A leucine on one of the target's helices sits at the heart of this site, ringed by side chains from two helices and a loop of the starting binder. The target is an antirestriction protein, or possibly one domain of it, and the binder is a 63-residue minibinder.

Target sequence: MKQTFGQVFNTHPLLETHFYNMADRVSGGDYKGGSWNDSEPSEGVLYAKLNSPQEKIKATNPAAYVETEVSTDAFSIVVNLYFWSDLSFQLTGELKELAIKRFHALRDWAVNEHPDAGDIYQLTD

Starting binder sequence: LMEYLKSYPGKSKRDEKHVEAFIRFLENDERKTKSEEERSQIRSNISTLREVLEKVRRRIAAQ

Structure prediction before any mutation:
Amino acid sequence: MKQTFGQVFNTHPLLETHFYNMADRVSGGDYKGGSWNDSEPSEGVLYAKLNSPQEKIKATNPAAYVETEVSTDAFSIVVNLYFWSDLSFQLTGELKELAIKRFHALRDWAVNEHPDAGDIYQLTD
Amino acid sequence: LMEYLKSYPGKSKRDEKHVEAFIRFLENDERKTKSEEERSQIRSNISTLREVLEKVRRRIAAQ
């Protein structure tokens, strides 16, 4: 059984709150909410996908001095990557292992296959 | 995560229970962990969450 976004957050509600905080920070406040649904664009590649009336959302990588408006799907992917990266450095054990697995599967797919790969790479470099 | 938790705004009994549950998860993780380096990181995370828990409890008491 796959550990979906909903299953992880049901088990650890603080992680869900952190995820939404990450979305707000990545957008510099441009994120205005919406629903997040599990998405599996390729086998083993899982991310929480934002369903929002916003077609484009600002995303930032302050360390690289990047601020650009991206598709909502690319924004979703960037938020997921930041979230798992943060968990992989902050936690240990099963959650760290899950975070590493999810990060690499998503990043490898996104930078090679996603239509907005350039934006995603630049925002997560 | 821990940076966010230092400014965590929780003030309800539900928020208190979420923090308590994550502390228990980390305590269990520490028991299963052999590496002293990793155990030290877990203890530091628990310490941060205990400070968060006290802030939540104070906010609940102030209502």

All structures and binding effects here are computed estimates, which only experiments could confirm. That central leucine is the target's Leu14, and the site extends to a second stretch from Asp86 to Leu95. Each design is compared with the parent sequence, meaning the best one so far.

What happens on mutating the binder's Leu1 to Tyr? Leu1 lies against the target's Leu15, His18, Leu87, Gln90 and Leu91, and its backbone hydrogen-bonds to Asp86. The design ranks far worse, and no reliable binding arrangement emerges. A rigid, hydroxyl-tipped ring is probably a poor fit for this largely greasy pocket.

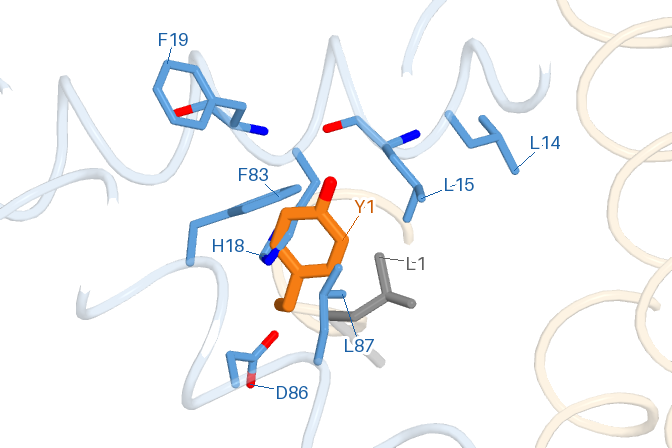
Leu1 to Tyr, overlaid on the parent's pose near target Leu15, His18 and Leu87, with the old side chain gray, the new one orange and target residues blue. These views use one predicted model apiece and draw its polar contacts as dashes; the text goes by what most predictions agree on, which may be fewer bonds.

How does the binder fare with His18 to Ile and Phe25 to Leu? Its His18 touches the target's Pro13 and Leu14, while Phe25 meets His12 and Leu95. The pair comes out behind in the prediction. The binder sits differently, with Ile18 against target Thr17, His18 and Asn21, and Leu25 reaching only His12. Either mutation could drive the shift.

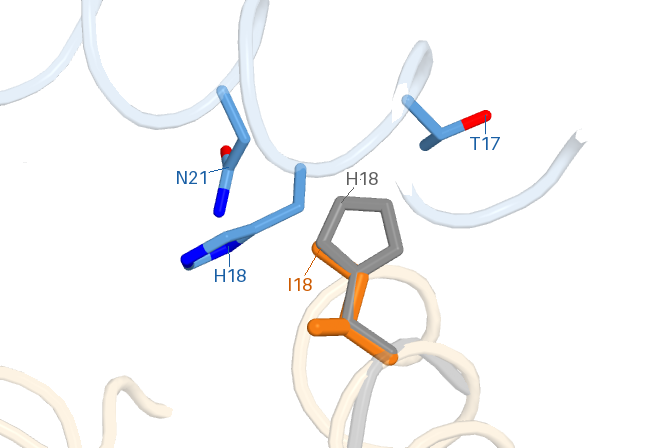
His18 to Ile near target Thr17, His18 and Asn21, with the old binder overlaid on the new pose.

What about the binder's His18 to Asp with Asp29 to Glu? His18 rests on target Pro13 and Leu14, and Asp29 hydrogen-bonds to Thr92. This design scores above the parent sequence and replaces it. Asp18 keeps Pro13, while Glu29 bonds to the backbone of target Glu94 despite their like charges. The binder's Lys32 gains a salt bridge to Glu94, its Phe22 reaches Leu95, and its Gln41 meets Thr92. These additions may explain the gain, though neither mutation can be credited alone.

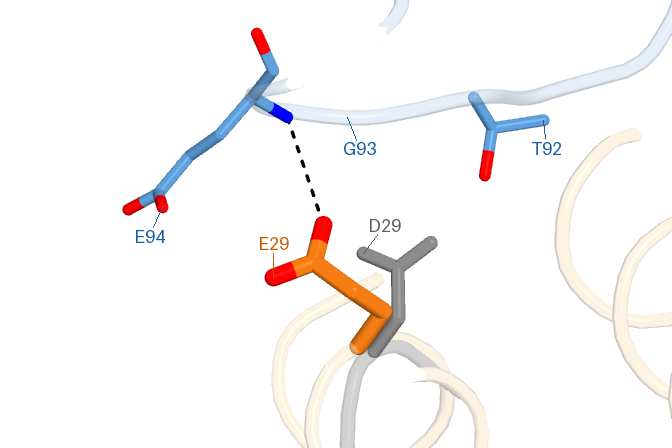
Asp29 to Glu beside target Thr92, Gly93 and Glu94.

Where do the binder's Leu1 to Ile and Leu26 to Lys lead? Leu1 occupies the pocket by target Leu15 and Leu87, whereas Leu26 only grazes Leu91. The result falls far behind in the prediction. Ile1 makes no lasting contact, Lys26 merely brushes Leu91 and Thr92, and losses elsewhere include the salt bridge to Glu94. Isoleucine's branch near the backbone may fit badly, but the lysine could share the blame.

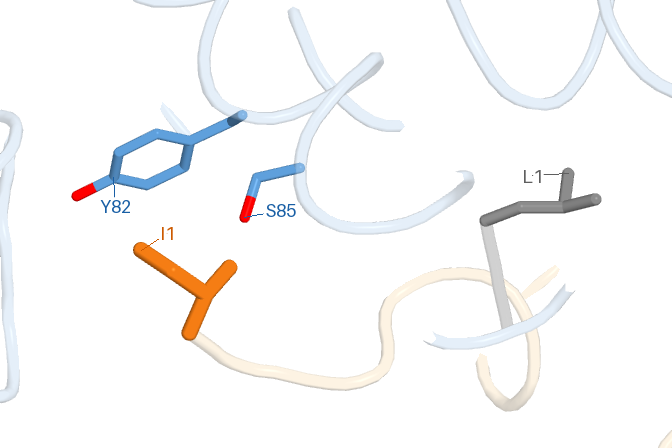
Leu1 to Ile with target Tyr82 and Ser85, the old binder overlaid on the new pose.

Suppose the binder takes Leu26 to Phe and Glu29 to Tyr: what follows? Leu26 skims target Leu91, and Glu29 bonds to the Glu94 backbone. The design scores far below its parent, and its placement on the target becomes uncertain. Two new rings might crowd the loop around Thr92, though there are no dependable contacts to confirm it.

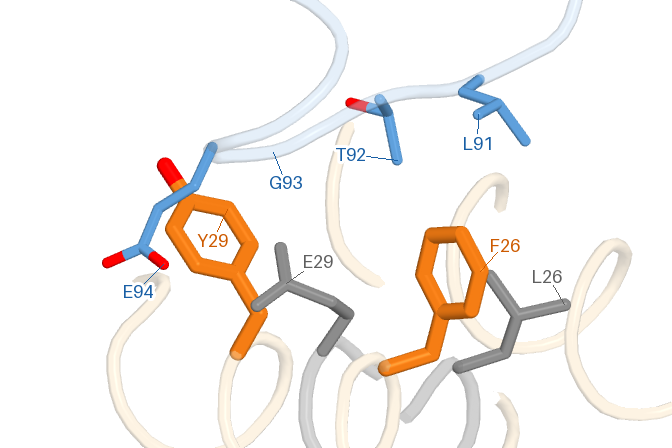
Leu26 to Phe and Glu29 to Tyr near target Leu91, Thr92 and Glu94.

What does the binder's Ala21 to Lys do? The alanine has no consistent contact with the target. The mutation ranks better and joins the parent sequence. Lys21 lies along target Pro13 and hydrogen-bonds to the backbone of Asn10 and Thr11. Its length probably lets it cover the proline while delivering an amine to carbonyl oxygens that alanine cannot reach.

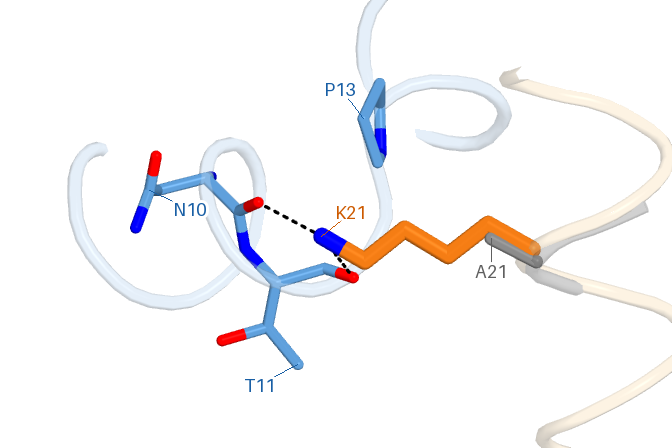
Ala21 to Lys beside target Asn10, Thr11 and Pro13.

How does the binder respond to Asn45 to Gln? Asn45 hydrogen-bonds to the backbone of target Gln90. This design comes out behind in the prediction. Gln45 keeps that bond, but binder Leu1 loses Leu87 and Leu91, and Phe22 also loses Leu91. The longer side chain seems to preserve its bond at the expense of nearby nonpolar packing.

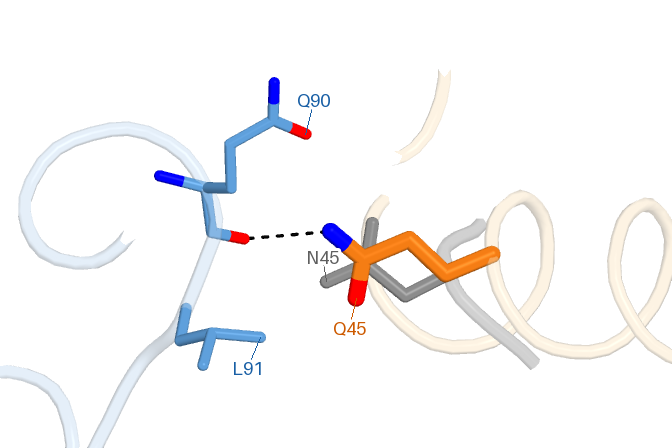
Asn45 to Gln beside target Gln90 and Leu91.

What comes of the binder's Leu1 to Lys together with Asn45 to Asp? Leu1 sits among the target's leucines, and Asn45 bonds to the Gln90 backbone. The pair ranks far worse, with no trustworthy model of the complex. Placing a charge in a greasy pocket and removing a hydrogen-bond donor could both be costly.

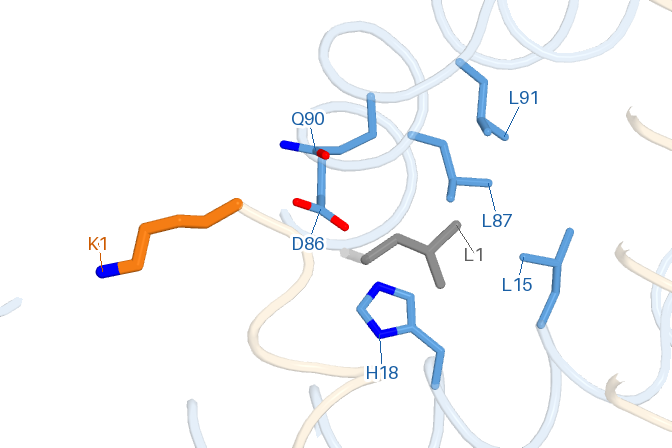
Leu1 to Lys, overlaid on the parent's pose near target Leu15, Asp86 and Leu87.

And the binder's Lys21 to Met with Phe22 to Met? Lys21 engages target Asn10, Thr11 and Pro13, while Phe22 spans His12, Leu14, Leu15, Leu91 and Leu95. The design scores below the parent sequence. Met21 keeps Pro13 but loses the hydrogen bonds, and Met22 no longer reaches Leu91 or Leu95. Binder Val19 picks up Leu14, apparently too little to offset those losses.

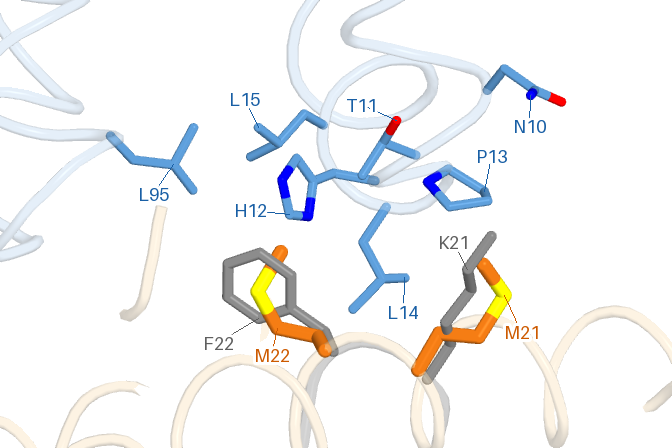
Lys21 to Met and Phe22 to Met near target Thr11, Pro13, Leu14 and Leu95.

What is the effect of the binder's Phe22 to His? The phenyl ring bridges both target stretches, from His12 and Leu14 across to Leu91 and Leu95. This mutation comes out far behind in the prediction. His22 retains only Leu14, and although binder Val19 gains that residue too, Leu1, Lys21 and Gln41 each shed contact. A smaller, polar ring is probably ill suited to a bed of leucines.

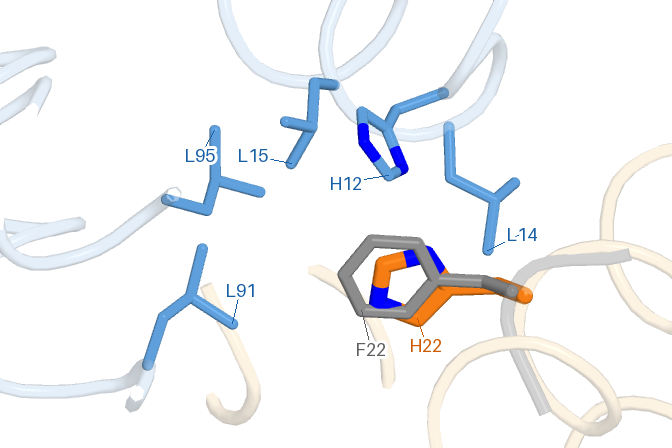
Phe22 to His among target His12, Leu14, Leu15, Leu91 and Leu95.

How does the binder's Tyr4 to Phe compare? Tyr4 rests against the target's Thr17, His18 and Asn21. The design ranks better and becomes the parent sequence. Phe4 touches the same residues, so the contacts do not explain the gain. Perhaps the hydroxyl gave up contact with water without earning a hydrogen bond in return.

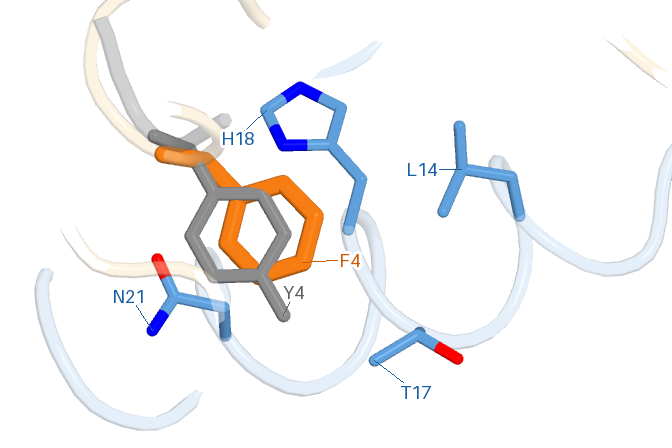
Tyr4 to Phe beside target Thr17, His18 and Asn21.

With Phe4 in place, what does the binder's Phe22 to His do? Phe22 still covers target His12 and the surrounding leucines. The design scores far below the parent sequence. His22 again holds only Leu14. Binder Lys21 gains a contact with Thr11, but Leu1 loses Leu91 and Gln41 loses its bond to Gln90. The repeat suggests that the need for a large nonpolar group is independent of the ring at position 4.

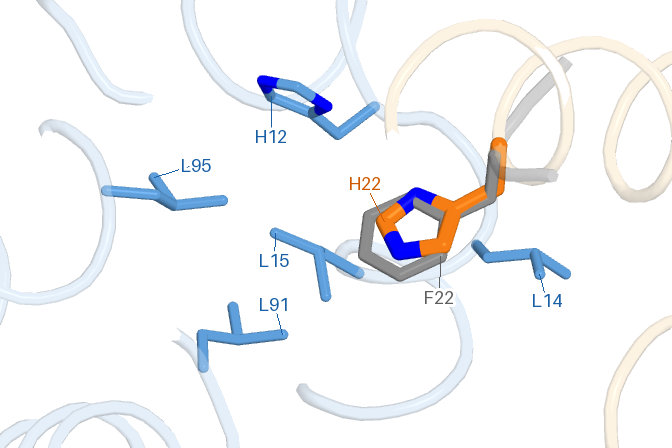
Phe22 to His in the Phe4 binder, among target His12, Leu14 and Leu91.

What follows from the binder's Phe25 to Glu and Gln41 to Leu? Phe25 contacts target His12 and Leu95, while Gln41 bonds to the Gln90 backbone and touches Thr92. Together they rank far worse. Glu25 hydrogen-bonds to His12 but gives up Leu95, and Leu41 only skims the target. Despite some new contacts elsewhere, binder Phe22 loses His12 and Leu15, and Lys21 loses Pro13. Each mutation plausibly puts the wrong chemistry against its partners, but their effects cannot be separated.

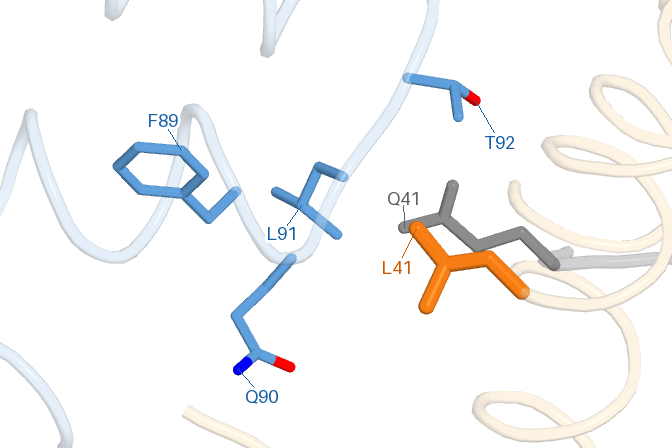
Gln41 to Leu beside target Phe89, Gln90 and Thr92.

How does the binder's Asn45 to Asp fare alone? Asn45 makes its hydrogen bond to the backbone of target Gln90. The design comes out behind in the prediction. Asp45 hardly reaches Gln90, and binder Gln41 loses its own bond there. A carboxylate cannot donate to a backbone carbonyl, so position 45 appears to need both the amide and the length of asparagine.

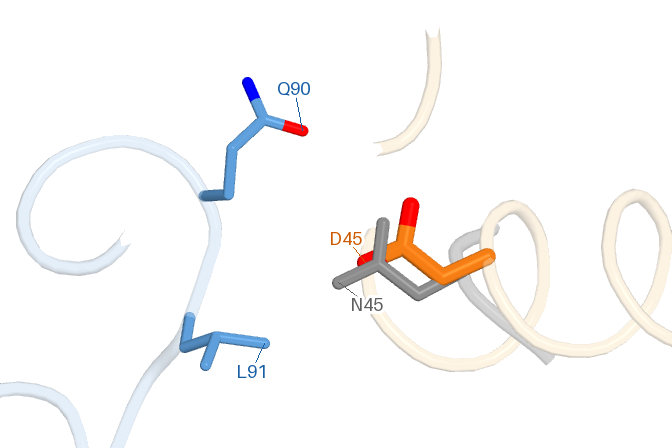
Asn45 to Asp beside target Gln90 and Leu91.

What about the binder's Leu1 to Met? Leu1 fills the pocket lined by target Leu15, His18, Leu87, Gln90 and Leu91. The two score about level, so the parent sequence stays. Met1 keeps these contacts except Leu87, and retains the backbone bond to Asp86. Being flexible, uncharged and unbranched near the backbone, it probably adapts where tyrosine, isoleucine and lysine may not.

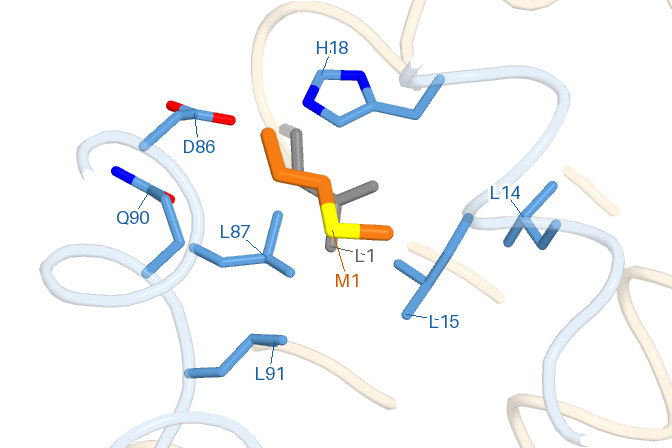
Leu1 to Met among target Leu15, His18, Asp86 and Leu91.

Where does the binder stand with Phe22 to His and Glu29 to His? Phe22 covers the target's leucine patch, while Glu29 by now only brushes Thr92, Gly93 and Glu94. The design ranks far worse and cannot be placed on the target with confidence. His22 was already very costly alone, so this says little about His29.

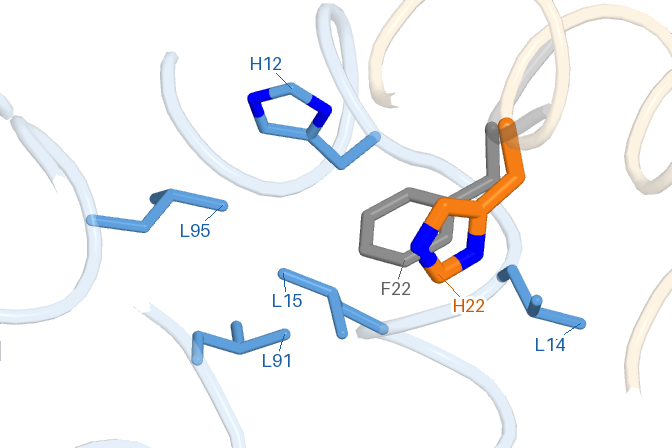
Phe22 to His, overlaid on the parent's pose near target His12, Leu14 and Leu95.

What results from the binder's Asp18 to Phe and Lys21 to Glu? Both original residues touch target Pro13, and Lys21 also bonds to the backbone of Asn10 and Thr11. The pair scores far below the parent sequence, yielding no dependable bound structure. Glutamate cannot donate lysine's hydrogen bonds, and the new ring may crowd Pro13; either could be responsible.

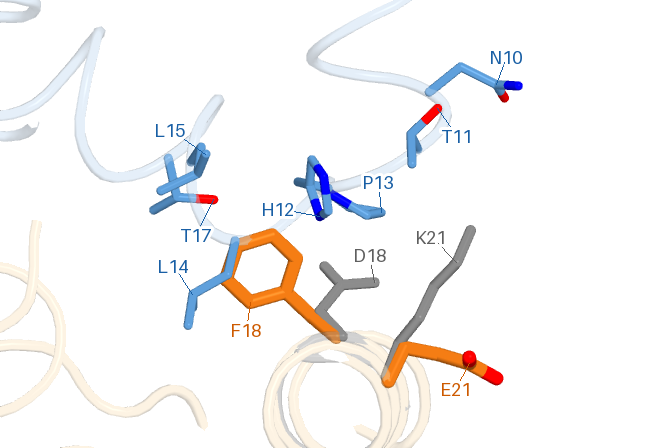
Asp18 to Phe and Lys21 to Glu, overlaid on the parent's pose near target Asn10, Thr11 and Pro13.

How does the binder's Ile42 to Leu turn out? Ile42 makes only glancing contact with target Thr92. The design ranks about the same and is not carried forward. Leu42 is just as peripheral, which probably explains why the shape of its branch matters little.

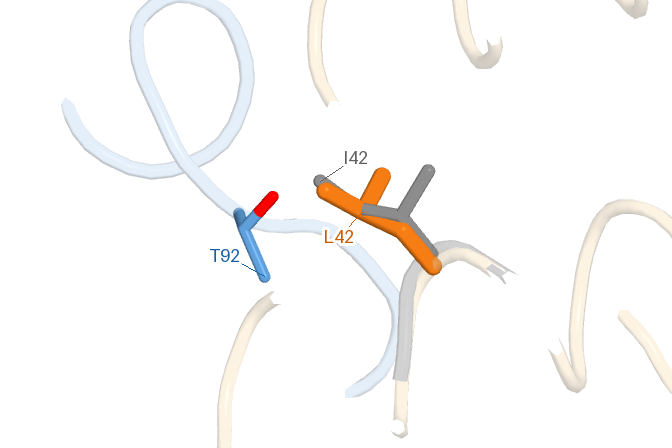
Ile42 to Leu beside target Thr92.

And what of the binder's Glu3 to Asp? Glu3 has no regular partner on the target. The prediction is essentially unchanged, and the parent sequence stands. Asp3 finds no partner either, as expected when a side chain outside the interface is shortened but keeps its charge.

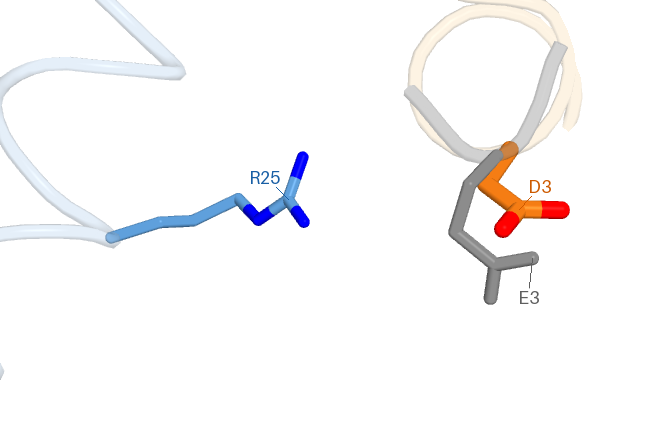
Glu3 to Asp, shown with target Arg25.

The best design overall carries Tyr4 to Phe, His18 to Asp, Ala21 to Lys and Asp29 to Glu. It ranks far better than the starting binder, and its interface is predicted with confidence.

Final binder sequence: LMEFLKSYPGKSKRDEKDVEKFIRFLENEERKTKSEEERSQIRSNISTLREVLEKVRRRIAAQ

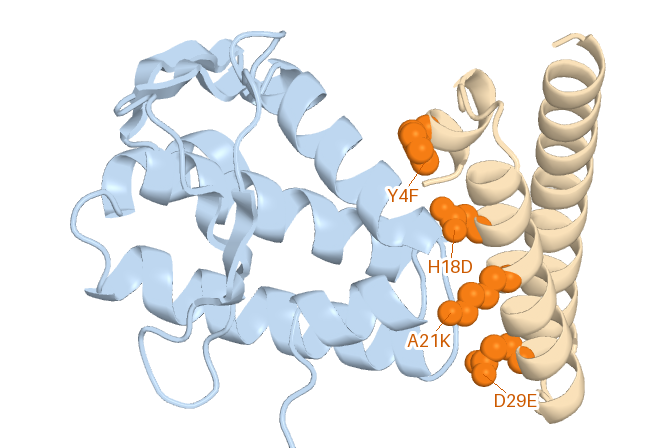
The final complex, with the target pale blue, the binder pale orange and the mutated side chains as orange spheres.

For this target, the predictions favor a nonpolar center edged by hydrogen bonds to the target's backbone. Binder position 1 wants leucine or methionine in the pocket by target Leu15 and Leu91. Position 22 wants phenylalanine across the leucine patch, supported by Phe25 against target His12 and Leu95, while binder Leu5 and Tyr8 cover Leu14. At position 4, phenylalanine is preferred to tyrosine.

Around the edge, they favor binder Lys21 reaching the backbone of target Asn10 and Thr11, and binder Gln41 and Asn45 bonding to that of Gln90. The binder's Asp18 and Glu29 are supported only as a pair, and its positions 3 and 42 tolerate conservative swaps. The clearest things to avoid are tyrosine at binder position 1, histidine at 22, and glutamine or aspartate at 45.